Designing a nanobody against a ribosomal subunit interface protein

The target is a Bacillales ribosomal subunit interface protein, or one domain of it: MIRFEIHGDNLTITDAIRNYIEEKIGKLERYFNDVPNAVAHVKVKTYSNSATKIEVTIPLKNVTLRAEERNDDLYAGIDLINNKLERQVSKI

The starting nanobody is: QVQLQESGGGLVQAGGSLRLSCAASGNTSNITFMGWYRQAPGKEREFVAGIVRSDTFYADSVKGRFTISRDNAKNTVYLQMNSLKPEDTAVYYCAADDFRLFREYWGQGTQVTVSS

Computed backbone of the complex, before any changes:
Amino acid sequence: MIRFEIHGDNLTITDAIRNYIEEKIGKLERYFNDVPNAVAHVKVKTYSNSATKIEVTIPLKNVTLRAEERNDDLYAGIDLINNKLERQVSKI
Amino acid sequence: QVQLQESGGGLVQAGGSLRLSCAASGNTSNITFMGWYRQAPGKEREFVAGIVRSDTFYADSVKGRFTISRDNAKNTVYLQMNSLKPEDTAVYYCAADDFRLFREYWGQGTQVTVSS
């Protein structure tokens, strides 16, 4: 089960955003043969021009999965990050 | 500012069904998530179901019994609750978030009571 540490840079992550991150990215555990204590580190930052940057880092035993996206729609950004991480994890 | 108006709660016998509605009004341009939470007396509020565009998400305790849907033309989300159990008794809150302001909006809640 992936544990999440979600941090907003001078902002509070809503329950809806937290749940969406956990539901989308949490499904990656199905690609791990053994997922006892994986931790996903999520950082969210907004810019004055309405763009949002999301960074996700998941340190694993022999590899670190990492993706970032900058998107006007945070939920779309999370979807793109999940696609990038899924491609990485499918290679281990 | 966004306002959420719930309706459809009530008293129902175990095994019965209810349909909750939540209409959003005001400045809804940045509302992507809408969903339902519930709170039983003396317990913490818990997630029930949510919808983001076409993606739906459910708490394990309601999977297969509850269905969330959304009418974008009406800015309204629905929760169809089937096979209701006494454990489903709670105040159900509609929630939405504004992804630019990072602000949650809540309805006033609607009581659902399931008798045995």

The site spans the target's helical residues from D15 to K27 and L74 to D79, with neighbouring loops and strands. Numbering runs sequentially along each chain, with no antibody scheme. All structures and outcomes here come from computer prediction, not experiment. Each design is built on, and compared with, the best design so far.

What does T28I/T32R/F57L do? In the nanobody's CDR1, T28 makes no lasting contact and T32 rests on target Y75, while F57 in CDR2 lies against target Y20 and E23. Predicted binding is much stronger, and all three substitutions carry forward. I28 stays uninvolved, L57 keeps the same partners, and R32 adds a salt bridge to target D73. That charge pair may help, but this design cannot apportion credit.

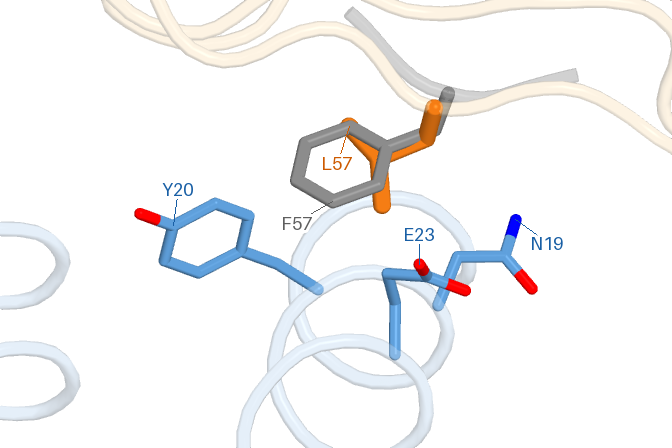
F57L beside target N19, Y20 and E23, with the old side chain gray, the new one orange and target residues blue. These views use one predicted model apiece and draw its polar contacts as dashes; the text goes by what most predictions agree on, which may be fewer bonds.

What about D55Y in CDR2? The aspartate hydrogen-bonds to target Y20 and pairs with K24, but sits near the like charge of D79. The substitution is expected to enhance affinity and is kept. Y55 packs against target Y20 and K24 and hydrogen-bonds to K27, probably gaining by added packing and relief of repulsion.

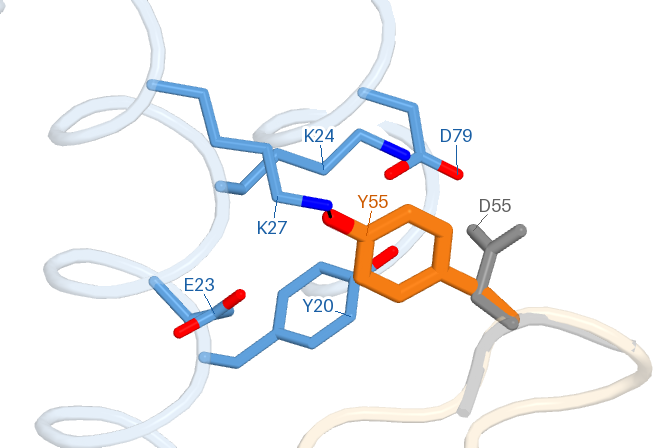
D55Y with target Y20, K24, K27 and D79.

How does E104K fare? This CDR3 glutamate lies against target T14 and D15, hydrogen-bonding to the D15 backbone despite their like charges. Predicted affinity falls sharply. No reliable pose emerges, so contacts cannot explain why a seemingly complementary charge does poorly.

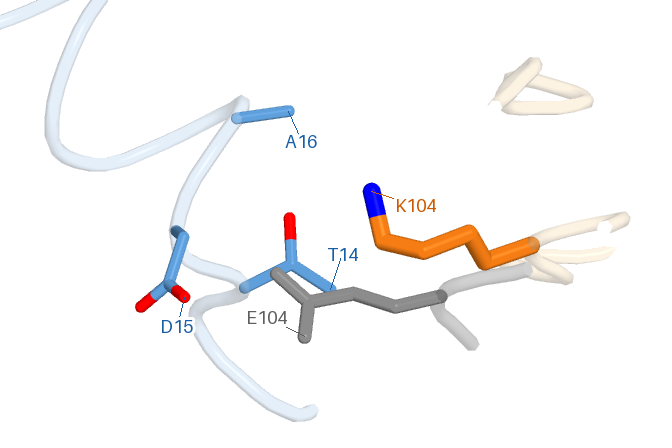
E104K near target T14, D15 and A16.

What happens with L57E, where the leucine touches target Y20 and E23? Predicted binding is far weaker, and the nanobody's placement is uncertain. A carboxylate plausibly suits neither the ring of Y20 nor the negative charge of E23.

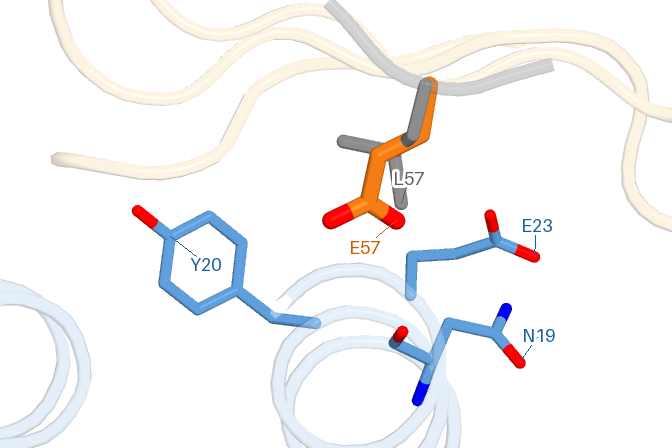
L57E near target N19, Y20 and E23.

What follows from R32H? The arginine packs against target D73 and Y75 and forms a salt bridge with D73. The change is predicted to impair binding greatly. H32 retains only a hydrogen bond to D73, and nanobody R100 loses its bond to the target D72 backbone. Shorter and mostly neutral, histidine seems a poor stand-in.

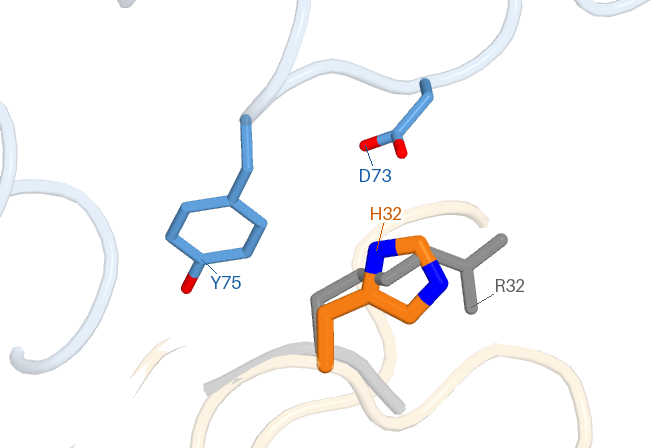
R32H beside target D73 and Y75.

How about R53Y/L57H/D97T? R53 in CDR2 pairs with target D73 and D79, L57 touches Y20 and E23, and D97 in CDR3 hydrogen-bonds to T14 and Y75. Predicted affinity drops steeply, with no dependable pose. Lost salt bridges and hydrogen bonds could contribute, but no single substitution can be blamed.

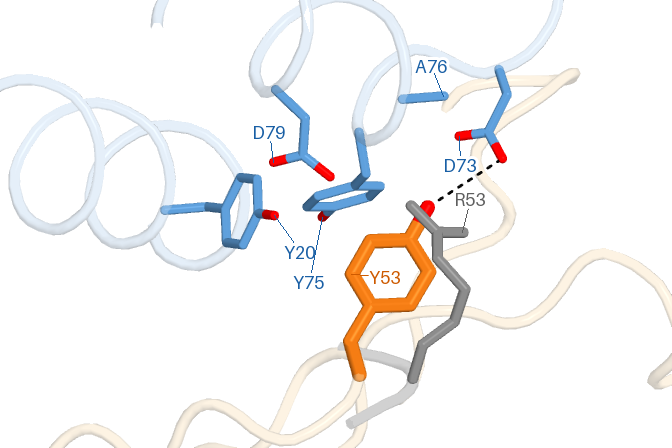
R53Y among target Y20, D73, Y75 and D79.

What does E104D do to a side chain that touches target T14 and bonds to the D15 backbone? It is expected to reduce affinity substantially. D104 still meets T14 but loses the hydrogen bond, and nanobody R100 releases target D72. The shorter acid apparently keeps the repulsion from D15 without the compensating bond.

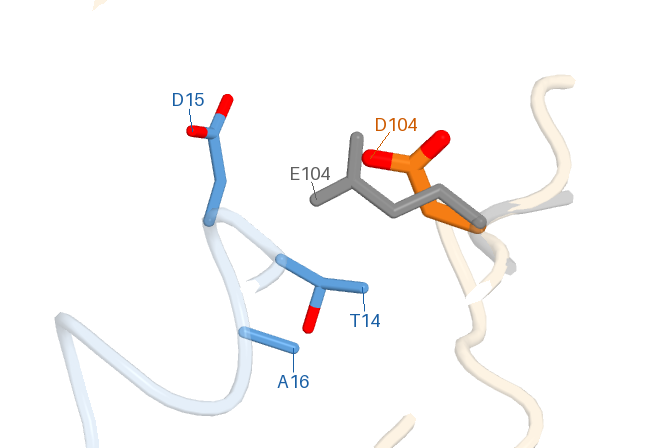
E104D near target T14, D15 and A16.

And R32W, replacing the arginine that meets target D73 and Y75? Predicted binding is much weaker, and no convincing pose forms. Tryptophan cannot make the salt bridge, and its bulk may fit poorly.

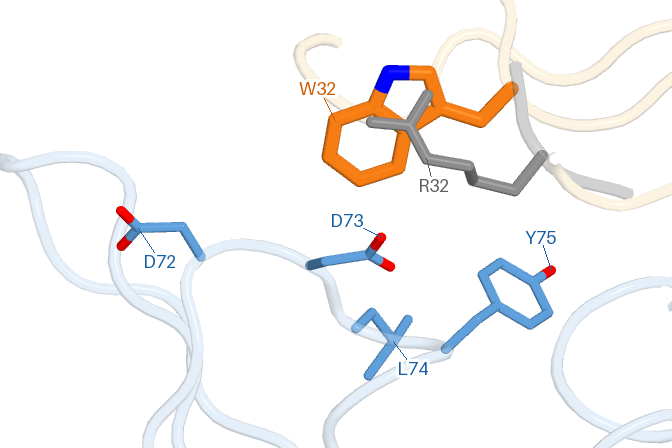
R32W with target D72 through Y75.

What comes of R32G/Y55D/L57F? R32 engages target D73 and Y75, Y55 meets Y20, K24 and K27, and L57 touches Y20 and E23. Predicted affinity is about unchanged, so the best design so far stands. G32 only grazes Y75, while D55 and F57 resume their earlier contacts. Nanobody R53 gains packing on target Y75 and A76, but nanobody F33, Y37 and F47 lose contacts. Gains may offset losses, and arginine at 32 appears dispensable in this combination.

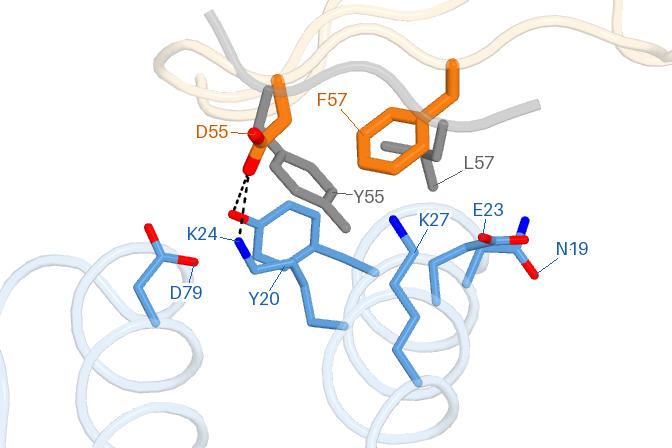
Y55D/L57F with target Y20, E23, K24 and D79.

What is the effect of R100M? This CDR3 arginine hydrogen-bonds to the target backbone at S50 and D72. Predicted affinity falls. M100 merely rests against S50, and its lack of a side-chain hydrogen-bond donor probably explains the decline.

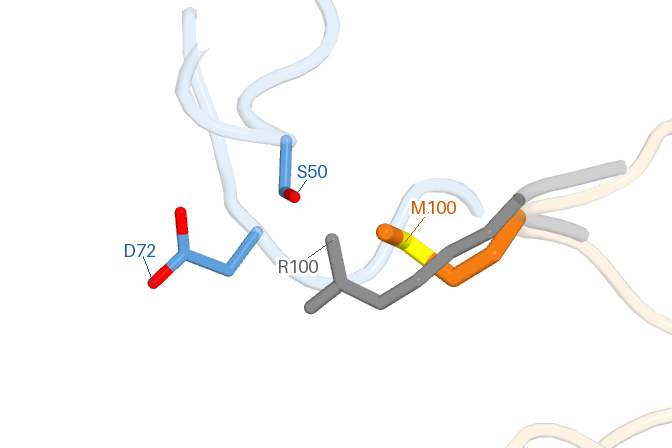
R100M beside target S50 and D72.

What does L57F do alone, replacing the leucine against target Y20 and E23? It is predicted to improve binding and is carried forward. F57 also reaches target N19, and nanobody Y55 now hydrogen-bonds to target E23. The broader ring seems to cover this helix better, at least alongside Y55.

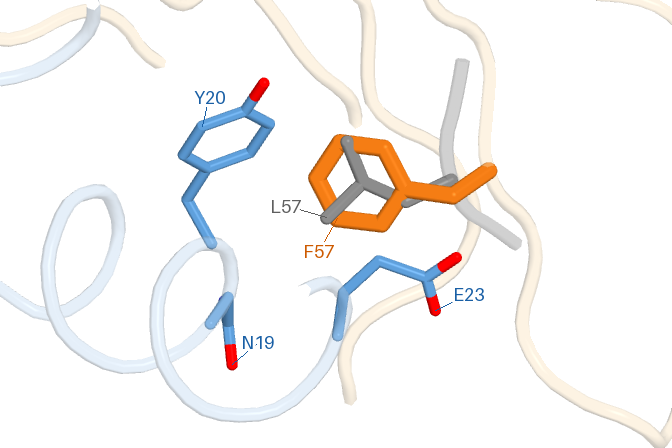
L57F against target N19, Y20 and E23.

How does F57V/D97K/F99V fare? F57 covers target N19, Y20 and E23, D97 bonds to T14 and Y75, and F99 in CDR3 packs against D73, L74 and Y75. Predicted binding is far weaker, without a trustworthy pose. Smaller side chains and the reversed charge could each be responsible.

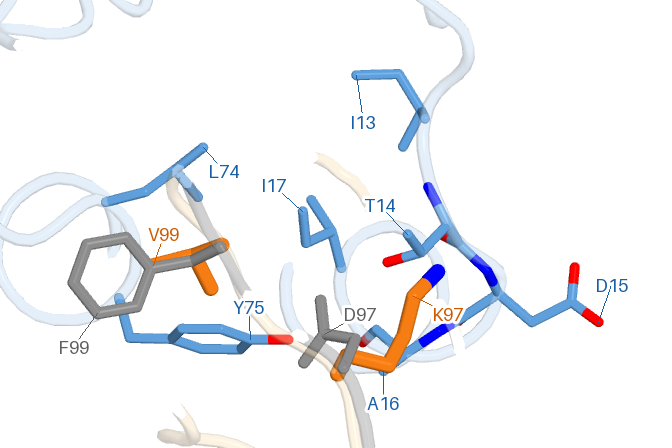
D97K/F99V laid onto the earlier design's pose, near target T14, A16, L74 and Y75.

What about F99Y, at the ring lying against target D73, L74 and Y75? Predicted affinity holds steady, and F99 stays. Tyrosine keeps the same partners, suggesting that the ring does the work and the hydroxyl adds little.

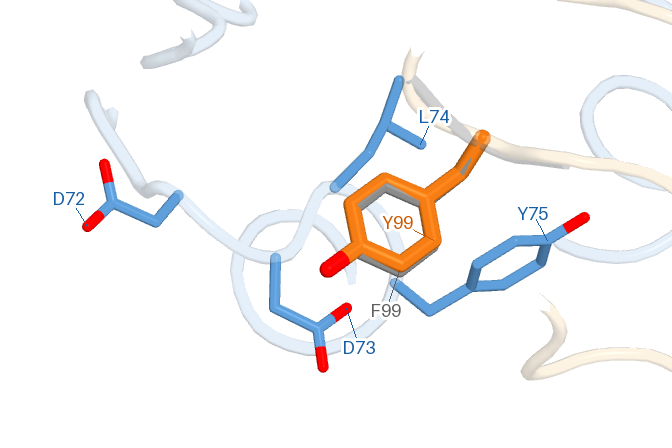
F99Y with target D72 through Y75.

What happens with F99Y/R103K/E104V in CDR3? F99 meets target D73 through Y75, R103 brushes T14, and E104 touches T14 and bonds to the D15 backbone. Predicted binding is essentially the same, and nothing is adopted. Y99 and K103 keep those contacts, V104 touches only T14, and nanobody framework residue Y37 gains contacts with target D15 and A16. Valine gives up the hydrogen bond but also the repulsion, which may balance out, though it is not tested alone.

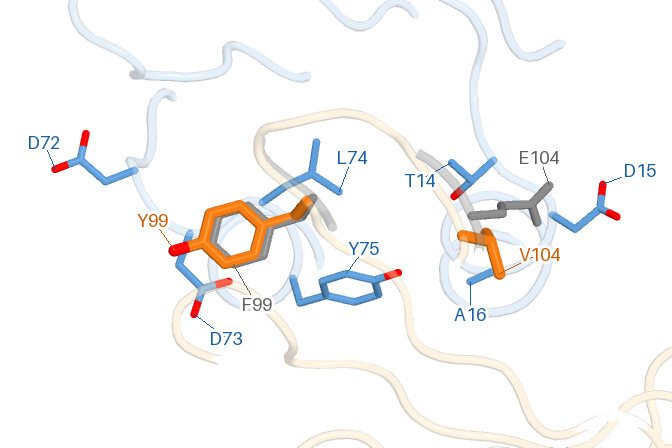
F99Y/E104V with target T14, D15, D73 and Y75.

What does R32T do, returning threonine where arginine engages target D73 and Y75? Predicted affinity falls a long way. T32 touches only Y75, and nanobody F99 loses target L74, despite small contact gains near target D15 and A16. This isolates a benefit of arginine over threonine, probably through the salt bridge.

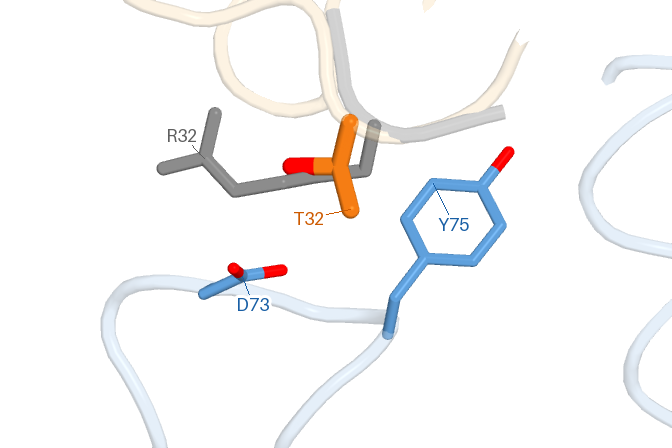
R32T beside target D73 and Y75.

And Y55K? The tyrosine packs against target Y20, E23 and K24 and hydrogen-bonds to E23. The substitution is expected to reduce affinity greatly. K55 forms a salt bridge with target D79, but loses the packing and sits near the positive K24. With opposite charges flanking this position, either an acid or a base likely meets repulsion.

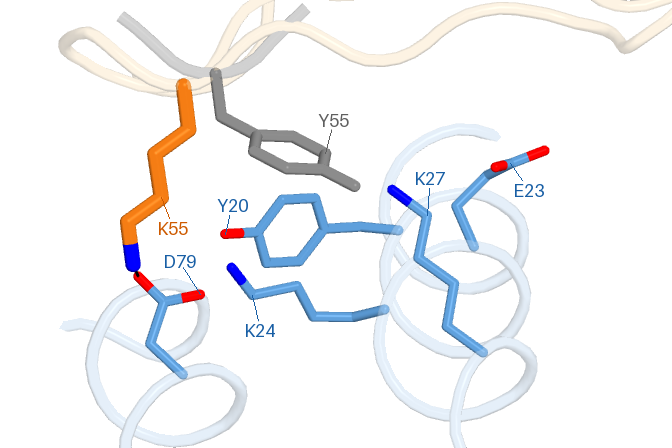
Y55K among target Y20, E23, K24 and D79.

The best design overall carries T28I/T32R/D55Y, with F57 restored. Its modelled interface is confident, and its predicted binding is much stronger than at the start: QVQLQESGGGLVQAGGSLRLSCAASGNISNIRFMGWYRQAPGKEREFVAGIVRSYTFYADSVKGRFTISRDNAKNTVYLQMNSLKPEDTAVYYCAADDFRLFREYWGQGTQVTVSS

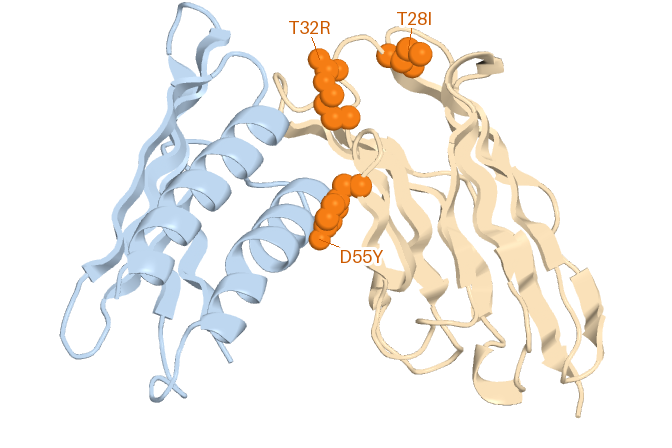
The whole final complex, with the target pale blue, the nanobody pale orange and side chains that differ from the start as orange spheres.

For this target, the predictions favor aromatic rings at nanobody positions 55 and 57, covering the target helix around Y20 and E23, and phenylalanine or tyrosine at 99 against target D73 through Y75. They favor arginine at 32 to pair with target D73 and at 100 to reach the target backbone. At 104 they favor keeping glutamate, although valine is tolerated in combination.

Nanobody R53 pairs with target D73, D97 bonds to target T14 and Y75, and F102 fills a largely hydrophobic patch of target L11, I17, V44, T46 and L74. These look worth preserving, though none is changed alone. The predictions argue against charge at 55, glutamate at 57, methionine at 100, lysine or aspartate at 104, and histidine, tryptophan or threonine at 32.